User: The target is a cupin domain-containing protein from the Terrabacteria group.

Target sequence: MLDELDAVAAAPDHHIVLFEDDRVRVLETLIRPGEETAVHTHVWSGVLYVIGWSACIRTDEHGTVMMDSVRDGVSPAPGTAIAAAPIPPHALRNVGTQDIHLILTEFKT

Starting nanobody, numbered sequentially along its chain: QLQLVESGGGLVQAGGSMRLSCAASRNIADLQAGWHRQAPGKQRELVAKIKDDKTDYADSVKGRFTISRDNTKNTVYLQMNSLKVEDTAVYYCAAFEFSYWRVYWGQGTQVTVSS

This is the structural model for those sequences.
């Protein structure tokens, strides 16, 4: 059961459904420089594929900084595929000069 | 939960060597591990990172510092050679868990390089 904080429901400006059936959902995340998502979750495990990356700050639902990509040395290369776990409520702010552009394939089981 | 505990810091003369260790409370082979440092009155900066045996270093330490890991001991190391007074700082171990978009920090260990 998806809840109201699911990425598609809660942060629709930054999550586009590219494909969905009974087993998988494929999301495109696009966050332009200066943009910040609404607080949302990703409820399923999946695989994250990086098309483009930019300096960013991830916060929890209370605004506490959980990751600052520059400070923390986080910079995945384009073309990287990464296992993704379900993520509790969070927001992501693009503080760099490039698009954050990710594809998340979610597994509904 | 992941806990990181640094050790091996202390006083060393310039030109000397020191090895820092970071013990993790669980297996971190899948994580990016790193060392950061913060000198008094300065911002914390990345020193070295390692993921999937790929390493990267700050320009100020290239050729002098080496990051490594022993996954059987859940431990990350920083070998520091040719130490300079400018290397004086609190050194922090960090791990980044990409699946959860989460960074973990140790408590820090003081390294003091005397001339």
């Amino acid at each position: 059961m998806l809840d109201e904080l699911d990425a598609v429901a809660a942060a629709p400006d930054h999550h586009i459904v590219l494909f969905e059936d009974d087993r998988v959902r494929v999301l495109e995340t696009l966050i332009r420089p200066g943009e910040e998502t609404a607080v949302h979750t990703h409820v399923w495990s999946g695989v994250l594929y990086v098309i483009g990356w930019s300096a960013c700050i991830r916060t929890d639902e209370h605004g506490t900084v959980m990751m600052d990509s520059v400070r923390d040395g986080v910079s995945p290369a384009p073309g990287t595929a990464i296992a993704a776990a379900p993520i509790p409520p969070h927001a992501l702010r693009n503080v760099g000069t490039q698009d954050i552009h990710l594809i998340l394939t979610e597994f509904k089981t | 939960q992941l806990q990181l505990v640094e050790s091996g810091g202390g006083l060393v003369q310039a030109g000397g060597s020191m090895r820092l260790s970071c013990a993790a409370s669980r297996n971190i082979a899948d994580l990016q591990a790193g060392w950061h440092r913060q000198a008094p009155g300065k911002q914390r900066e990345l020193v070295a990172k390692i993921k999937d045996d790929k390493t990267d270093y700050a320009d100020s330490v290239k050729g002098r510092f080496t990051i490594s890991r022993d996954n059987t001991k859940n431990t990350v190391y920083l070998q520091m050679n040719s130490l300079k007074v400018e290397d004086t700082a609190v050194y922090y171990c960090a791990a980044f868990e990409f699946s959860y978009w989460r960074v973990y920090w140790g408590q820090g260990t003081q390294v003091t390089v005397s001339s």

Advisor: All structures and binding changes here are computed predictions, not measurements.

User: The binder's F96, in CDR3, rests against target M67 and V74. Does F96M give the target a stronger partner than the starting design?

Advisor: No, a weaker one is predicted. No reliable pose emerges, so contacts cannot explain the decline.

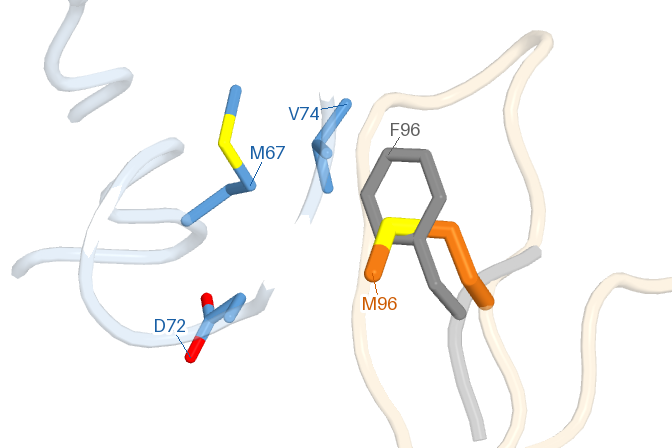
F96M near target M67, D72 and V74, with the old side chain gray, the new one orange and target residues blue. Throughout, dashed lines are the polar contacts of just the one model drawn; the text goes by what most predictions agree on, which may be fewer bonds.

User: W101, also in CDR3, touches target L48, W53, R58, M67 and I87, and its backbone hydrogen-bonds to R58. Would W101M bind more weakly or more strongly?

Advisor: More weakly, the prediction suggests. The pose is uncertain, but methionine may cover this largely hydrophobic patch less well than the broad indole ring.

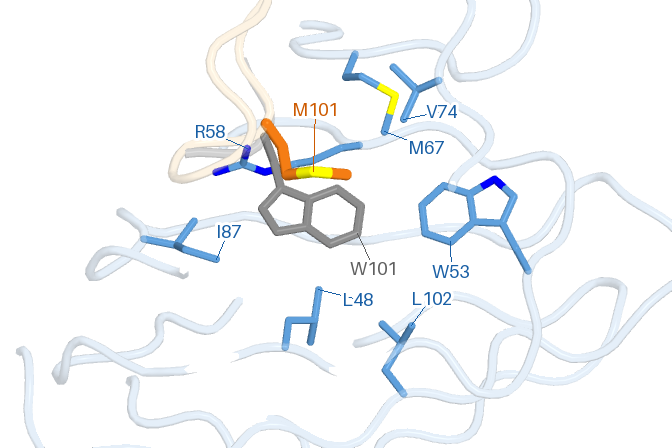
W101M among target L48, W53, R58, M67 and I87.

User: CDR3's S99 hydrogen-bonds to the backbone of target A83 and pairs backbone to backbone with A85. Would S99A be worth keeping?

Advisor: Yes, predicted binding improves, and this becomes the best design so far. The bond to A83 disappears while the one to A85 stays. A methyl group may suit this alanine-rich stretch better than a hydroxyl, which is costly to take out of water.

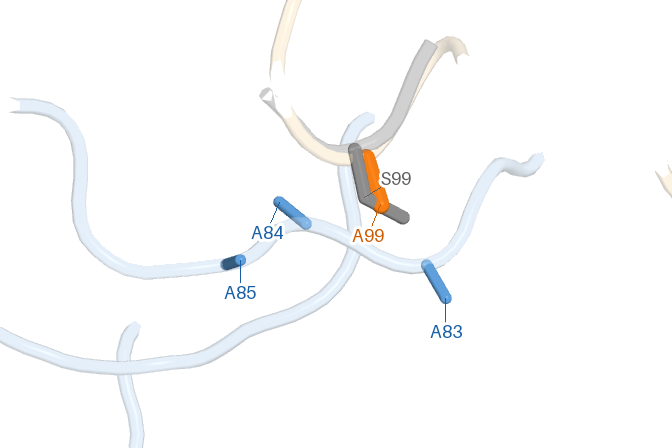
S99A beside target A83, A84 and A85.

User: With S99A in place, W101 contacts target W53, R58, M67, I87, L92 and L102. Would W101M count as affinity-maturing here?

Advisor: No, it sharply erodes predicted affinity. The candidate cannot be placed with confidence, perhaps again because methionine replaces the ring's packing poorly.

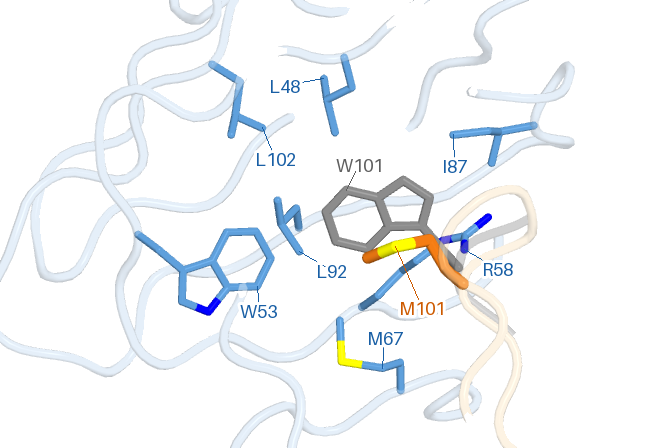
W101M among target W53, R58, M67, I87, L92 and L102.

User: CDR1's L31 has no steady contact, CDR3's Y100 lies against target A85, and W101 occupies its hydrophobic patch. Would you expect L31F+Y100E+W101F to help engagement?

Advisor: No, it is expected to hinder engagement badly. There is no dependable pose, and the effects of the three substitutions cannot be separated.

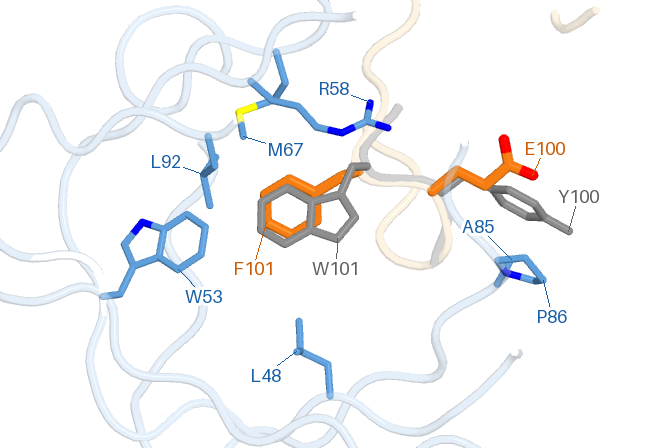
W101F and Y100E near target W53, R58, M67 and A85.

User: Does binding get worse or better with Y100L alone, replacing the ring against target A85?

Advisor: Worse, by the prediction. Leucine still touches A85, so the contacts offer no clear reason.

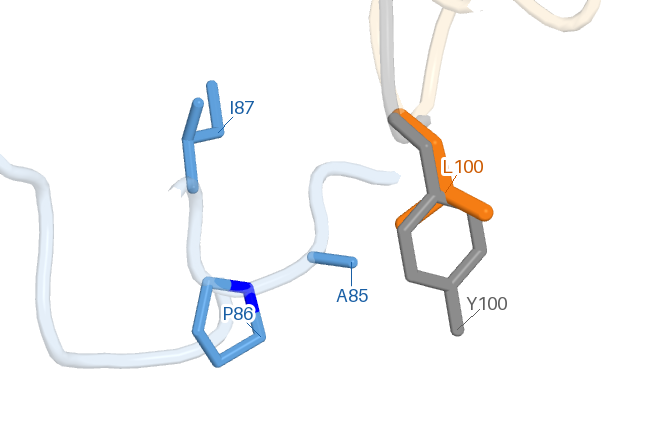
Y100L beside target A85, P86 and I87.

User: CDR2's K49 hydrogen-bonds to the backbone of target G73. Does K49G make a stronger partner than the best design so far?

Advisor: No, a far weaker one is predicted, with no trustworthy pose. Glycine removes the amine that reaches this target loop, and it may also loosen the binder locally.

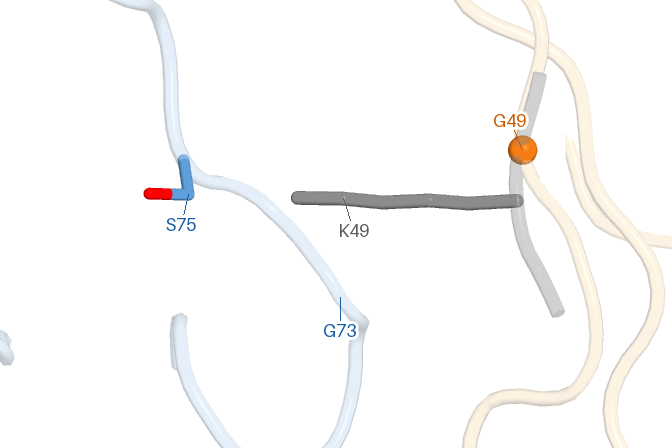
K49G near target G73 and S75.

User: In CDR3, Y100 touches target A85, R102 has no stable partner, and V103 leans on target D72. Would Y100L+R102E+V103T bind more weakly or more strongly?

Advisor: Much more strongly, as modelled, so all three join S99A in the best design so far. L100 still meets A85, and E102 lies against target M66. T103 stays against D72, hydrogen-bonds to it, and pairs with M66 backbone to backbone. The binder's Q32 also gains a bond to D72's backbone, and its F98 reaches target L48 and W53.

Threonine keeps valine's shape while offering aspartate a hydroxyl, which plausibly helps. Y100L alone was unfavorable, but no single substitution can be credited from this result.

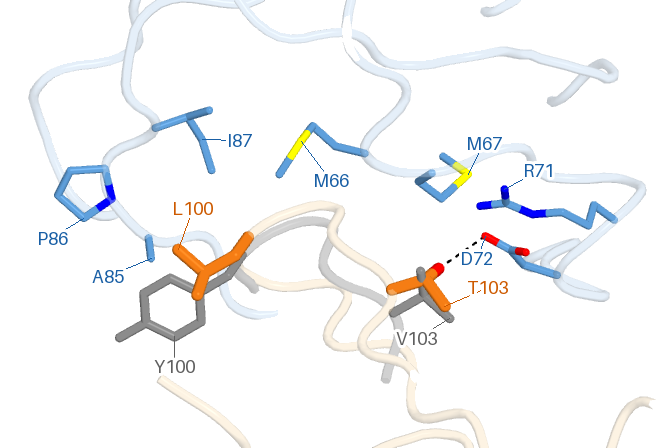
Y100L and V103T near target M66, D72 and A85.

User: W101 now sits against target L48, W53, R58, M67, L92 and L102. Would W101M be worth adopting in this setting?

Advisor: No, predicted binding declines. Methionine retains only W53 and R58, and the binder's F98 loses target L48, suggesting thinner packing across the patch.

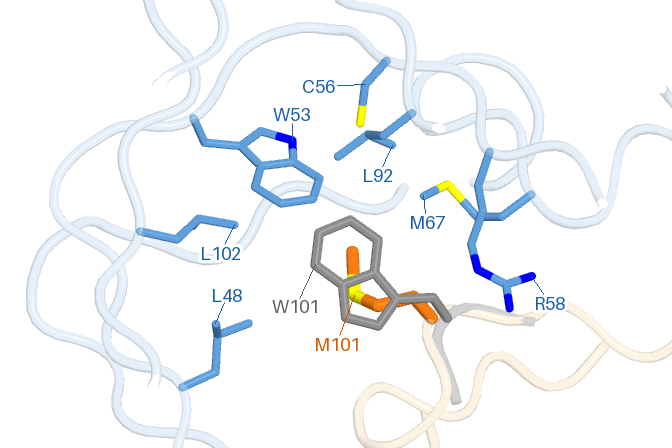
W101M among target L48, W53, R58, M67, L92 and L102.

User: A99 touches target A84 and shares a backbone hydrogen bond with A85. Would A99F mature affinity?

Advisor: No, computed affinity falls steeply. Phenylalanine keeps the bond and touches A83, A84 and A85, but the binder's F98 loses target L48 and W53. The added bulk may lever its neighbor out of place.

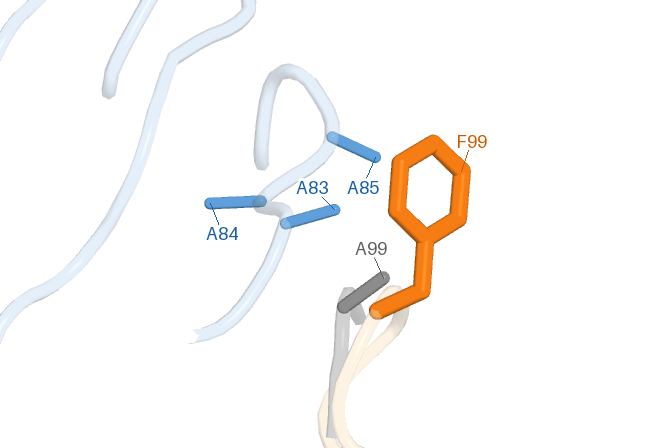
A99F beside target A83, A84 and A85.

User: Would W101V help engagement, replacing the indole that spans the patch around target W53 and M67?

Advisor: No, it is predicted to hinder it greatly. Valine meets only target R58, through packing and a backbone hydrogen bond. It may be too short, or its branching next to the backbone may suit this loop position poorly.

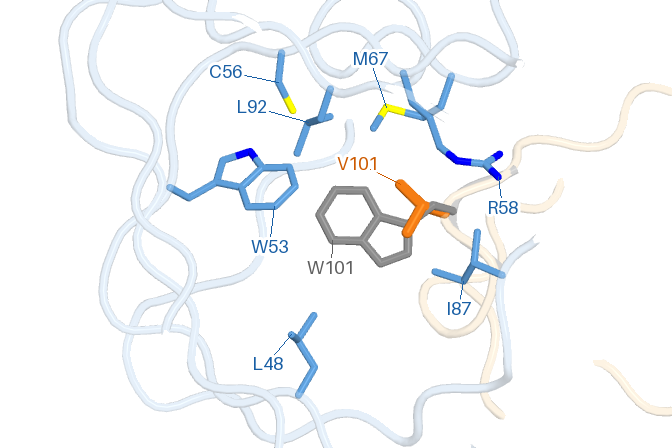
W101V among target L48, W53, R58, M67 and L92.

User: With that same indole replaced by leucine, in W101L, does binding get worse or better?

Advisor: Most likely neither: the prediction is about level, and W101 stays. Leucine touches only target R58, and the binder's F98 loses target V74, but E102 of the binder gains a salt bridge to R58. That charge pair may offset the lost packing.

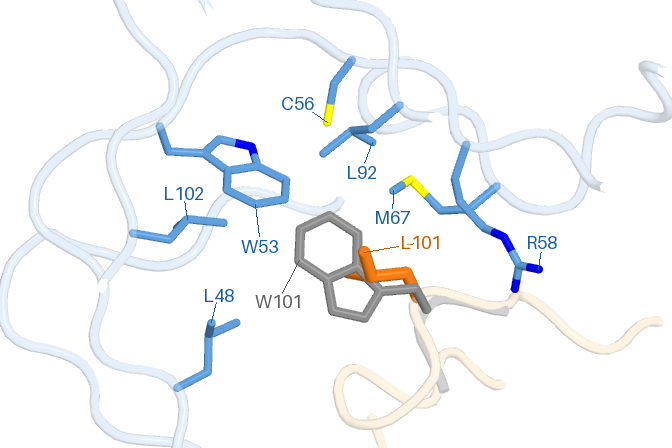
W101L among target L48, W53, R58, M67 and L102.

User: CDR3's E97 has no lasting contact, F98 touches target L48, W53, V74, P76 and I82, and W101 fills the adjoining patch. Does E97D+F98W+W101M give a stronger partner?

Advisor: No, a weaker one is predicted. D97 stays unengaged, W98 lacks L48 and W53, and M101 touches only target W53 and R58, with a backbone bond to the latter. The binder's Q32 loses its bond to target D72. W101M is unfavorable alone, so the others' effects are unclear.

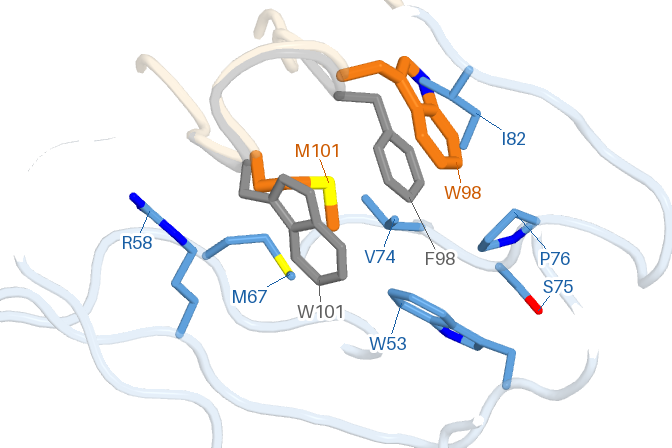
W101M and F98W near target W53, R58, V74, P76 and I82.

User: F96 touches target M67 and V74, F98 spans the surface from target W53 to I82, and A99 sits by target A84 and A85. Would F96Y+F98I+A99M bind more weakly or more strongly?

Advisor: More weakly, as computed. Y96 trades M67 for target D72, I98 touches only M67 and I82, and M99 covers target A83 through A85, keeping the backbone bond. Losing the ring at 98 or crowding 99 could be responsible, but neither is isolated here.

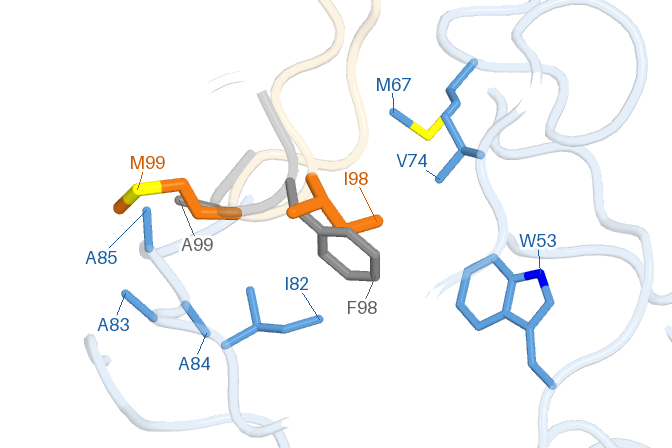
F98I and A99M near target M67, I82, A83, A84 and A85.

User: CDR2's D52 makes no consistent contact, W101 lies in the patch by target R58, and E102 touches target M66. Would D52G+W101F+E102P be worth keeping?

Advisor: No, predicted binding drops sharply, and the pose is unresolved. Proline might distort CDR3, though any of the three could contribute.

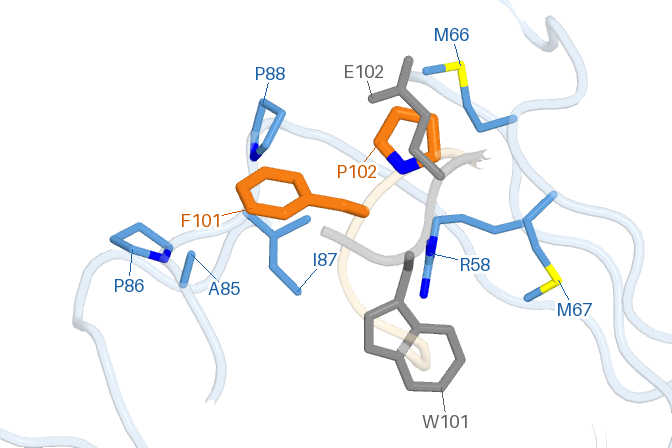
W101F and E102P near target R58, M66 and M67.

User: T103 hydrogen-bonds to target D72, rests against it, and pairs with M66's backbone. Would T103F be affinity-maturing?

Advisor: No, it heavily erodes predicted affinity. Phenylalanine touches target D72 and V74 but makes neither bond. The binder's Q32 and H36 lose their bonds to the backbone of target D72 and R71, and its F96 loses target M67. The ring probably pushes this edge of the interface apart.

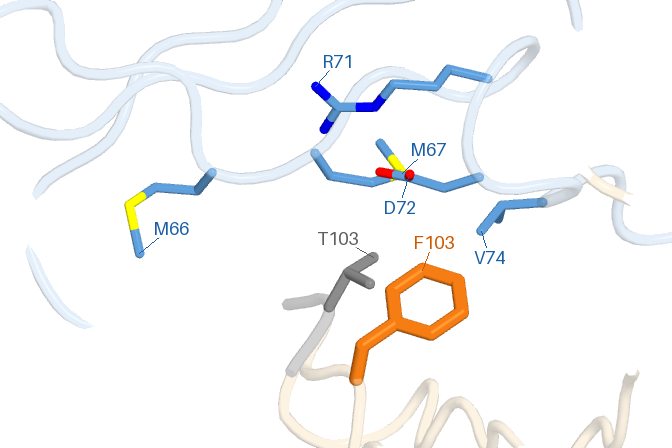
T103F near target M66, R71, D72 and V74.

User: F96 still lies against target M67 and V74. Would you expect F96V to help engagement?

Advisor: Yes, it is predicted to help greatly, and it enters the best design so far. Valine keeps only V74, and the binder's F98 loses target P76, so the contacts do not explain the gain. A compact, branched residue may seat CDR3 better than phenylalanine or flexible methionine.

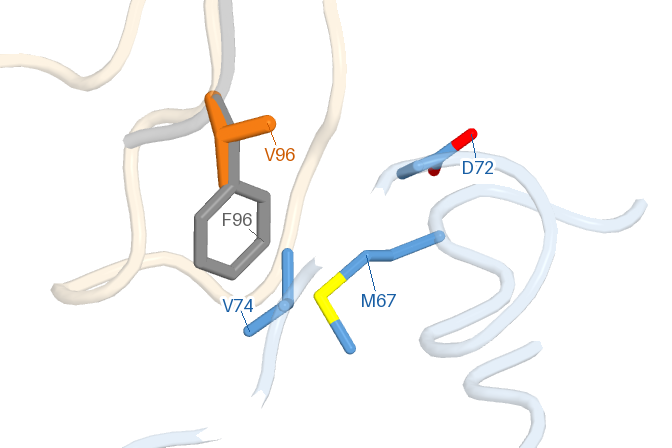
F96V near target M67, D72 and V74.

User: Does binding get worse or better with T103A, given threonine's bonds to target D72 and M66?

Advisor: Much worse, by the prediction. Alanine keeps the M66 backbone pairing and still touches D72, but loses the hydrogen bond to it. The binder's K49 stops resting on target G73, while its E102 gains a salt bridge to target R58. The decline despite that bridge suggests the hydroxyl matters.

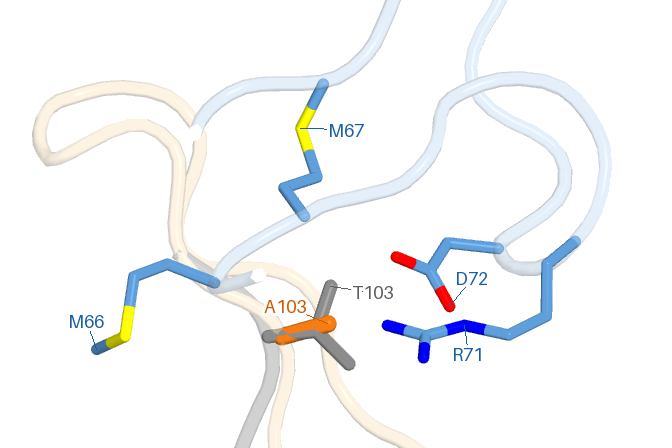
T103A near target M66, M67, R71 and D72.

User: Which design is best overall, and what does this target want from a binder?

Advisor: The best carries F96V+S99A+Y100L+R102E+V103T and is predicted to bind far better than the start, with a confidently modelled interface.

Final sequence: QLQLVESGGGLVQAGGSMRLSCAASRNIADLQAGWHRQAPGKQRELVAKIKDDKTDYADSVKGRFTISRDNTKNTVYLQMNSLKVEDTAVYYCAAVEFALWETYWGQGTQVTVSS

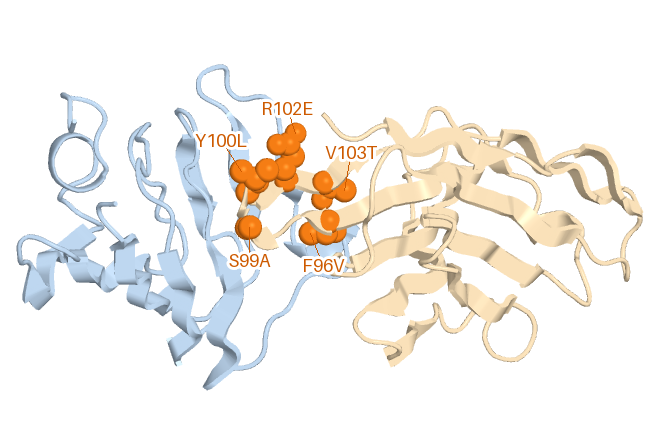
The final complex, with the target pale blue, the binder pale orange and side chains that differ from the start as orange spheres.

The predictions favor a hydrophobic CDR3 center bordered by hydrogen bonds. The binder's F98 and W101 share target L48 and W53, with F98 extending to V74 and I82, and W101 to R58, M67, I87, L92 and L102. At binder position 101, only leucine matches tryptophan, possibly helped by a neighboring salt bridge.

Around that center, they favor compact residues: valine at 96, alanine at 99 against target A84 and A85, and threonine at 103 to bond with target D72. The binder's polar Q32, H36 and K49 hold the target backbone from R71 to G73. Its L100 and E102 are supported only in combination with T103.

They disfavor methionine at 96, methionine or valine at 101, a bulky ring at 99 or 103, and removing either K49's side chain or T103's hydroxyl.